The target was the stationary phase inducible protein CsiE from Enterobacteriaceae.

Target sequence: MMSTLAPPSVLSAPQRRCQVLLTLFLPGQIATTQTFSSLNGVDDATVQEDIIGAGLEIQRYHRLTIATAQNGGYAIEGTPLNQRLCLLQWLRRGLRICPTFIAQHFTPTLKNCS

Starting antibody Fv, numbered sequentially along each chain: VH: EVKLHQSGAELVNPGASVKISCKAPGYTSPDNDMEWVKQRPGHGLEWIGEIDPEDGSTNYNEKFKDKATFTADTSSNTAYMQLSSLTSDDSAVYYCAKFNFEYWGQGTTVTVSS VL: DIELTQSPSSMYASLGERVTITCKASQDSLAYRNWFQQKPGKSPKTLIYHLDALEDGVPSRFSGSGSGQDYSLIISSLEFEDMGIYYCLQLLITTLTFGGGTKLELK

Folding the sequences together gives this model.
């Protein structure tokens, strides 16, 4: 029920998780549940499912966790090496499944790749 | 120990096609990219491209876009690479690899007669 | 541009010698830069993740370094089991490339 009650969303669960994870890497940002609900056009219950799903992925493959930061937002915890690998891998995936989001938010990062 | 298992060696005629399989263990995430690599004696390692097994999206090295076709079967955790219009230049060992090259397959030798 | 130049292409070295293999990227960009060893008849095996992080079980005589576009693999004191071919890797957002390889042989 929760995932189908939001306004029409064109984003799949993999796309939503990709945008959640990549948002956590953006500098100078406090990412809250409302940040993600506004970003992905979904309700708070769906945001919580997306955070849990994204957290399981990065824990399994990158030894990272998503935690509540002291400032009330979410943050990625883990070694800088694992964070860099996670960012690179998810940017590669994001270019395929969330290209508009990448263009809007990661243009400086893409410039450094060329 | 985590290992990718590739299909066996192939001896094929020029102009034919071959399909190489690469089976991942059941605990690898379906959203991790599978990489394909070619190795000829004297030519080192060449990246052919990658597939996201979850949504089937692909990224090919331009050199190989008319040679290789990737597919994946998420129900069996198996990725496939088909090589078409085989010539002697396609004789090589082909590897699959996953998770930033932490896991490599054992290699599949393709020999194009003549 | 996404070129990765590895040098030397081959070398002979004596046991106990310090060996240095170098890769140069064509651009200074966000990249994951690894080193692999391939022994005869085997699949490549990762030695070093991103410049200087040793894979578990890799002997401490292996080390890596790098800044900007240049990165190196160093074997502080060559052992017989270190013979083989060494490759660098550059994993970029849109693509990835291997260095041309360095065949390391006993003098």
């Amino acid at each position: 029920m929760m995932s189908t009650l939001a306004p029409p969303s064109v984003l799949s669960a993999p796309q939503r998780r990709c945008q959640v994870l990549l948002t956590l890497f953006l500098p100078g940002q406090i990412a809250t549940t409302q940040t993600f609900s506004s970003l992905n056009g979904v309700d708070d219950a769906t945001v919580q499912e997306d955070i849990i799903g994204a957290g399981l992925e990065i824990q399994r493959y990158h030894r990272l966790t998503i935690a509540t930061a002291q400032n009330g937002g979410y943050a990625i915890e883990g070694t800088p090496l694992n964070q860099r690998l996670c960012l690179l891998q998810w940017l590669r995936r994001g270019l395929r499944i969330c290209p508009t989001f990448i263009a809007q938010h990661f243009t400086p990062t893409l410039k450094n790749c060329s | 120990e985590v290992k990718l298992h590739q299909s066996g060696a192939e001896l094929v005629n020029p102009g034919a096609s071959v399909k190489i399989s690469c089976k991942a263990p059941g605990y690898t995430s379906p959203d991790n990219d599978m990489e394909w690599v070619k190795q000829r004696p004297g030519h080192g390692l060449e990246w052919i491209g990658e597939i996201d097994p979850e949504d089937g999206s692909t990224n090919y090295n331009e050199k190989f876009k008319d040679k290789a076709t990737f597919t994946a079967d998420t129900s069996s955790n198996t990725a496939y690479m088909q090589l078409s219009s085989l010539t002697s230049d396609d004789s090589a060992v082909y590897y699959c690899a996953k998770f930033n090259f932490e896991y490599w397959g054992q290699g599949t030798t393709v020999t194009v007669s003549s | 541009d996404i070129e990765l130049t590895q040098s030397p292409s081959s070398m002979y070295a004596s046991l106990g010698e310090r060996v240095t293999i170098t890769c140069k990227a064509s651009q200074d960009s966000l990249a994951y830069r690894n080193w692999f060893q391939q022994k005869p008849g085997k699949s490549p095996k990762t030695l070093i993740y991103h410049l200087d992080a040793l894979e578990d079980g890799v002997p401490s005589r292996f080390s890596g370094s790098g800044s900007g576009q240049d990165y190196s693999l160093i074997i502080s004191s060559l052992e017989f089991e270190d013979m083989g071919i060494y490759y660098c890797l550059q994993l970029l957002i849109t693509t990835l490339t291997f260095g041309g390889g360095t065949k390391l042989e006993l003098k």

All structures and binding outcomes described here were predicted by computation, not measured.

## Step 1: Light-chain T94E

Light-chain T94, in CDR-L3, only grazed target R92 and L95. With T94E, the antibody was predicted to bind worse than the starting design, which remained the current lead. The glutamate lay against target L95 without forming a salt bridge, so its charge may have been poorly accommodated beside a hydrophobic side chain.

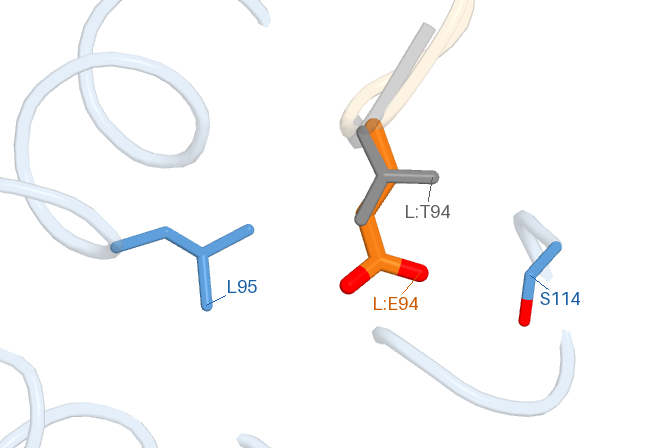
Light-chain T94E, with the old side chain in gray, the new one in orange and target L95 and S114 in blue. Each close-up shows one of several predicted models, with close polar atoms joined by dashes; some don't hold up in repeat predictions, and the text doesn't count them.

## Step 2: Heavy-chain N32F/E35D/N100D

Heavy-chain N32 contacted target Y61 and hydrogen-bonded to Q89, heavy-chain E35 brushed target R92, and heavy-chain N100 rested on target L85. Computed binding went down when all three were mutated. The variant could not be placed reliably on the target, leaving the cause unresolved.

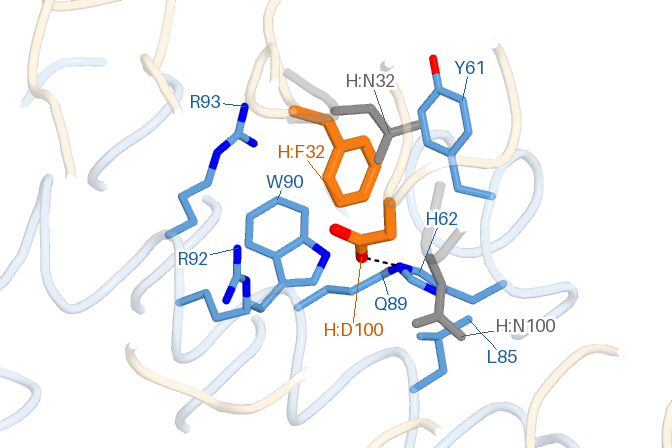
Heavy-chain N32F/N100D, with target residues including Y61, L85 and Q89.

## Step 3: Heavy-chain G26D/T28L and light-chain L96H

Heavy-chain G26 and T28, in CDR-H1, had no persistent target contacts, and light-chain L96 only just reached target R92. The triple mutant was predicted to bind far worse. No dependable complex emerged, so the loss could not be traced to any one mutation.

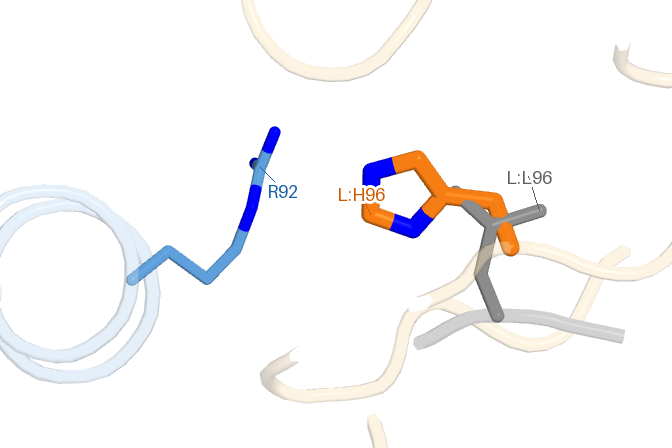
Light-chain L96H beside target R92.

## Step 4: Heavy-chain D31N

Heavy-chain D31, in CDR-H1, held its negative charge close to target E57. Substituting the neutral amide left computed binding about the same, and the mutation was not retained. The asparagine met target Y61, while light-chain L30 and Y32 gained contacts with target L87 and R84, respectively. Relieving the charge repulsion was apparently not enough.

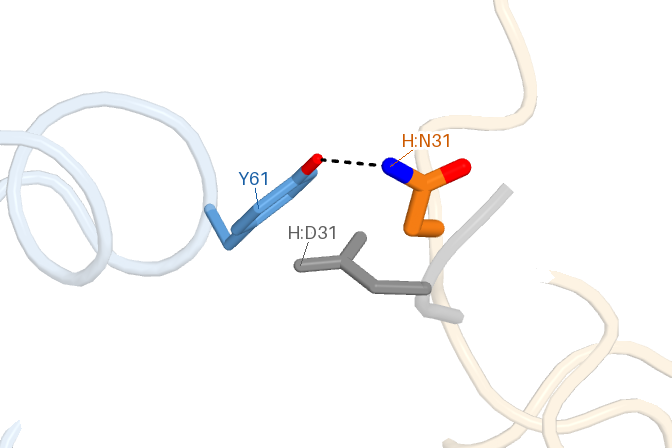
Heavy-chain D31N near target Y61, with the old binder superimposed on the new pose.

## Step 5: Light-chain L92Y/T95V

Light-chain L92 and T95 both made backbone hydrogen bonds to target R92. Mutating them together lowered computed binding. The tyrosine lay against target C113 and S114 and hydrogen-bonded to their backbone, whereas the valine had no lasting contact. These new interactions probably did not compensate for loosening the hold of CDR-L3 on target R92.

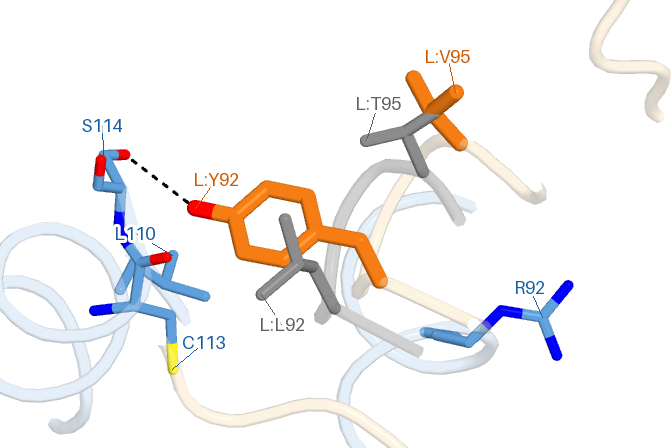
Light-chain L92Y/T95V with target R92, L110, C113 and S114.

## Step 6: Light-chain Y32W/L91W/I93L

Light-chain Y32 covered target L81, L85 and L88; light-chain L91 met target L88 and R92; and light-chain I93 touched target L91, L110 and C113. The variant was predicted to bind far worse. Its position on the target was uncertain. Two bulky tryptophans may have overcrowded this leucine-rich surface, although neither was tested alone.

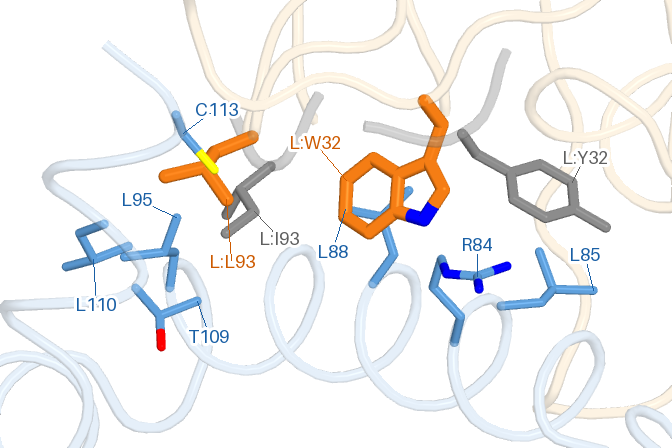
Light-chain Y32W/I93L superimposed on the earlier pose, with target residues including L85, L88 and L110.

## Step 7: Heavy-chain Y27L

Heavy-chain Y27, in CDR-H1, made only glancing contact with target R60. Computed binding fell with Y27L. The leucine found no steady partner, and light-chain T95 lost its backbone hydrogen bond to target R92, although heavy-chain D31 and N100 gained contacts with target W90 and Q89. The tyrosine may have acted indirectly by supporting its loop.

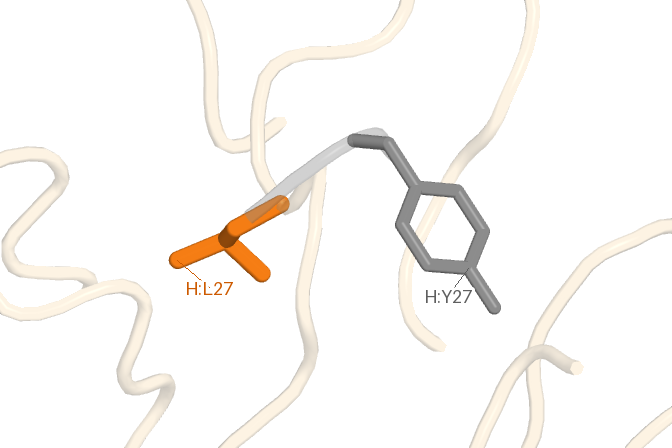
Heavy-chain Y27L, with the old binder superimposed on the new pose and no target residue near enough to draw.

## Step 8: Heavy-chain D31P

Heavy-chain D31, the aspartate near target E57, was next replaced by proline. This variant was predicted to bind better and became the current lead. The proline's backbone hydrogen-bonded to target Y61, and light-chain I93 gained contact with target T109. Because asparagine had also removed the charge without benefit, proline's restriction of the loop backbone was the likelier explanation.

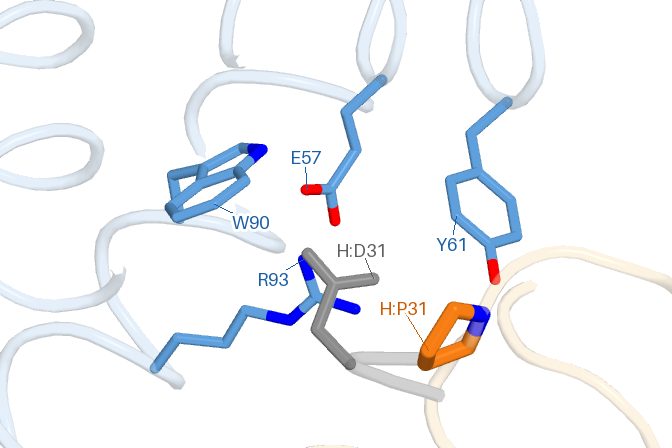
Heavy-chain D31P with target E57, Y61, W90 and R93.

## Step 9: Light-chain S29M

In the current lead, light-chain S29 of CDR-L1 sat against target N112. Methionine here was predicted to bind worse. It reached target C113 instead, and contacts shifted elsewhere: the salt bridge to target R93 from heavy-chain D33 gave way to one from heavy-chain E54, and heavy-chain F99 left target L85. The longer side chain may have nudged the whole Fv.

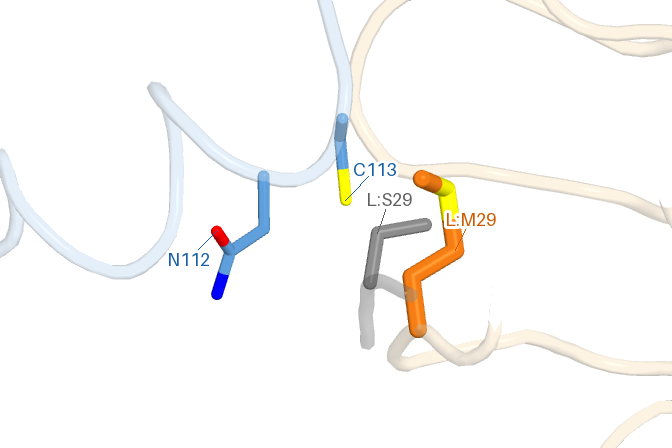
Light-chain S29M beside target N112 and C113.

## Step 10: Heavy-chain D33N/F99W

Heavy-chain D33 formed salt bridges with target R93 and R96, while heavy-chain F99, in CDR-H3, lay over target L85 and Q89. The double mutation sent computed binding down. Tryptophan additionally reached target L88, but asparagine only skimmed target Q89 and R92, and heavy-chain E50 lost its salt bridge to target R96. Lost charge pairing plausibly outweighed the added packing.

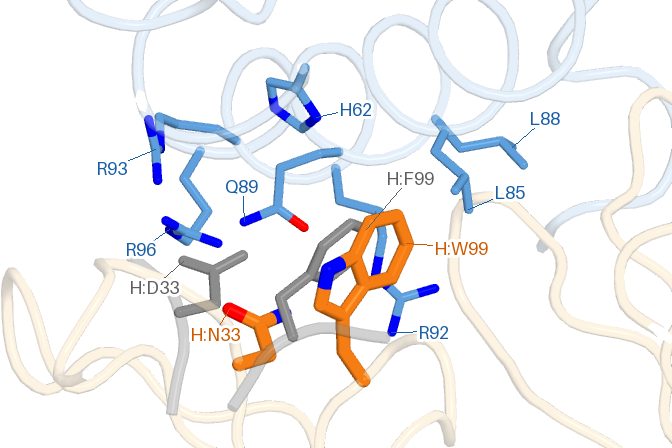
Heavy-chain D33N/F99W, with target residues including L88, Q89, R93 and R96.

## Step 11: Heavy-chain S29N and light-chain A31S/I93V

Heavy-chain S29 had no stable contact, light-chain A31 made a backbone hydrogen bond to target R84, and light-chain I93 touched target L91, L95, T109 and C113. Computed binding went up, and all three mutations joined the current lead. The asparagine reached target Y61, the serine preserved the backbone bond, and the smaller valine kept the isoleucine's partners except target T109. The added contact may have helped, but the individual contributions were not separated.

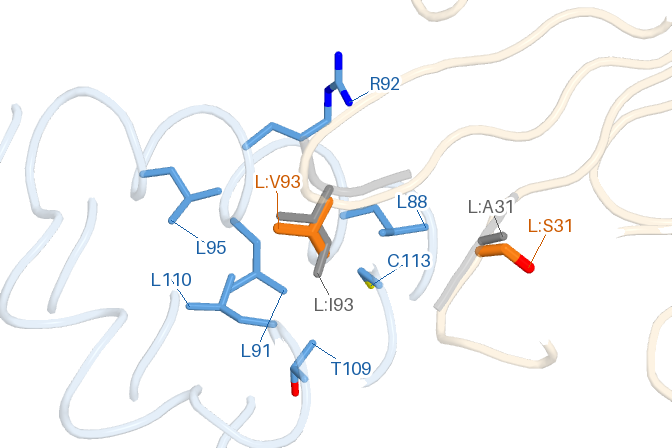
Light-chain A31S/I93V, with target residues including L91, L95 and C113.

## Step 12: Light-chain S31G

The newly introduced light-chain S31, bonded through its backbone to target R84, was changed to glycine. Computed binding dropped sharply. That bond persisted and new contacts appeared elsewhere, including a salt bridge from heavy-chain D52 to target R96, so the contacts did not explain the result. Glycine may have left CDR-L1 more flexible than either alanine or serine had.

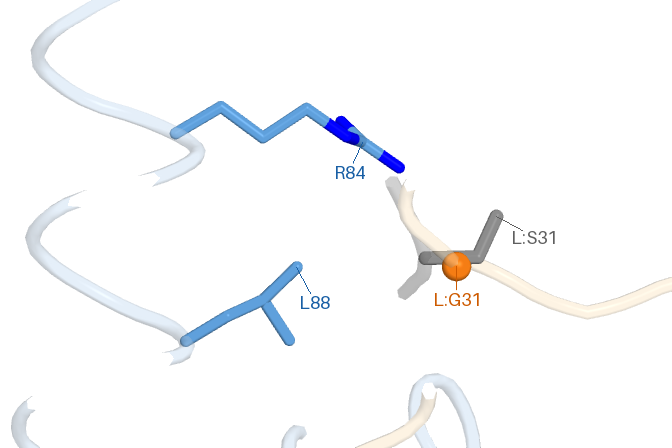
Light-chain S31G with target R84 and L88.

## Step 13: Heavy-chain N100R

Heavy-chain N100, in CDR-H3, rested against target L85. The arginine variant was predicted to bind worse than the current lead. It preserved that contact but brought a positive charge close to target R63, making electrostatic repulsion a likely cause.

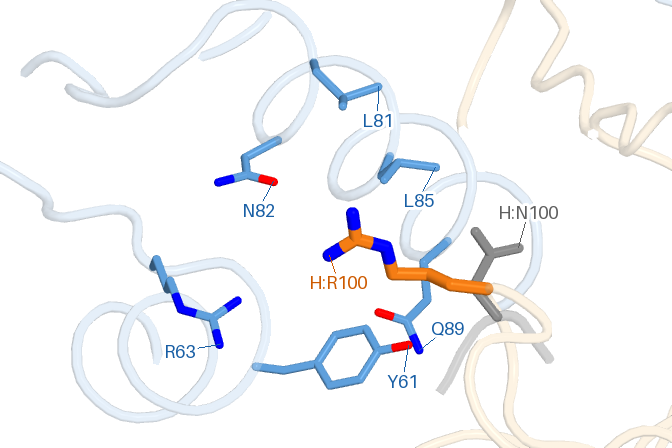
Heavy-chain N100R, with target residues including R63 and L85.

## Step 14: Heavy-chain P31I and light-chain L30E/V93A

Heavy-chain P31 now contacted target W90. Light-chain L30 lay against target L87, L88 and T109, and light-chain V93 against target L91, L95 and C113. Replacing all three caused a large fall in computed binding. No reliable arrangement of the complex was found. Freeing the heavy-chain loop, placing a charge among leucines and shrinking a hydrophobic side chain could each have contributed.

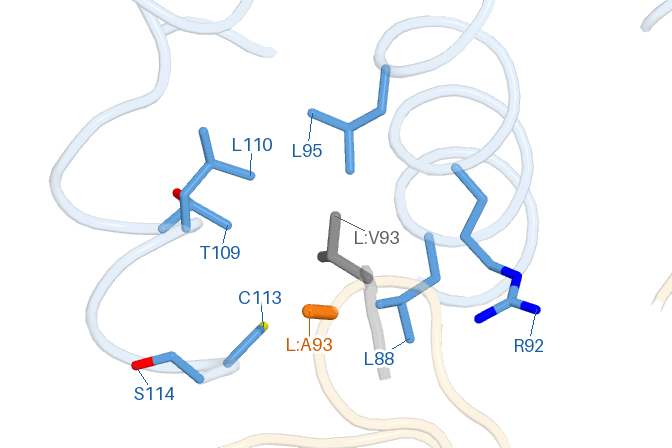
Light-chain V93A superimposed on the earlier pose, with target residues including L95, L110 and C113.

## Step 15: Heavy-chain N32P/D52Y

Heavy-chain N32 touched target Y61, and heavy-chain D52, in CDR-H2, formed a salt bridge with target R93. The double mutant was predicted to bind better and became the current lead. Proline kept the contact with target Y61, and tyrosine lay against target R93. Heavy-chain D55 gained target P14 and I97 as partners, and heavy-chain N59 met target R96, although heavy-chain D33 lost its salt bridge to that arginine. A stiffer CDR-H1, broader CDR-H2 packing or both may have been responsible.

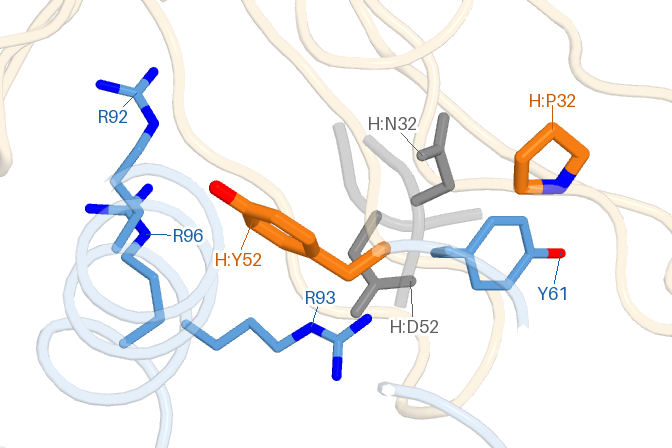
Heavy-chain N32P/D52Y with target Y61, R92, R93 and R96.

## Step 16: Heavy-chain Y52D and light-chain L91I

Heavy-chain Y52, lying against target R93, was reverted to aspartate, while light-chain L91, which contacted target L88 and R92, became isoleucine. Computed binding declined, and neither mutation was kept. The aspartate regained its salt bridge, but heavy-chain D33 lost its bonds to target Q89 and R93, and the isoleucine scarcely reached the leucine's former partners. Weaker packing at either site could have accounted for the decline.

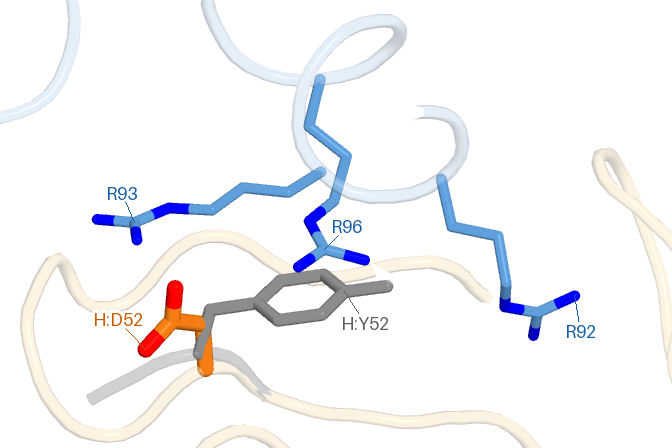
Heavy-chain Y52D with target R92, R93 and R96.

## The final design and the target's preferences

The best design came from step 15 and was predicted to bind far better than the start. It carried heavy-chain S29N/D31P/N32P/D52Y and light-chain A31S/I93V.

Final sequence: VH: EVKLHQSGAELVNPGASVKISCKAPGYTNPPPDMEWVKQRPGHGLEWIGEIYPEDGSTNYNEKFKDKATFTADTSSNTAYMQLSSLTSDDSAVYYCAKFNFEYWGQGTTVTVSS VL: DIELTQSPSSMYASLGERVTITCKASQDSLSYRNWFQQKPGKSPKTLIYHLDALEDGVPSRFSGSGSGQDYSLIISSLEFEDMGIYYCLQLLVTTLTFGGGTKLELK

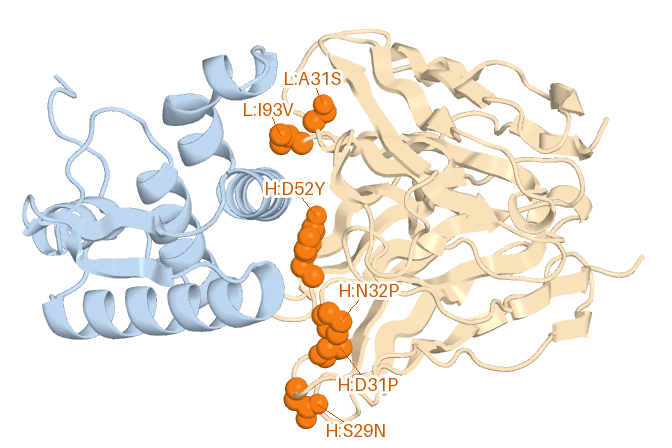
The final complex, with CsiE in pale blue, the Fv in pale orange and the mutated side chains as orange spheres.

The predictions favored a binder that matched both the leucines and the arginines of the target's helical stretch from L81 to I97. Its leucines were covered by aliphatic side chains at light-chain L30, L91 and V93, and by aromatic rings at light-chain Y32 and heavy-chain F99. Acidic heavy-chain E50 and D33 paired with target R92 and R93, respectively, while heavy-chain Y52 added packing against the latter. Backbone hydrogen bonds tied light-chain L92 and T95 to target R92, light-chain S31 to target R84, and heavy-chain T58 to target R96. Near target Y61, the predictions favored proline at heavy-chain position 31, the only gain traced to a single mutation, and accommodated another at position 32.

They disfavored glycine at light-chain position 31, methionine at light-chain position 29, leucine at heavy-chain position 27, glutamate beside target L95 and arginine near target R63. Combined mutations also argued, less conclusively, against tryptophans over the leucine surface, neutralizing heavy-chain D33 and disturbing the CDR-L3 backbone bonds to target R92.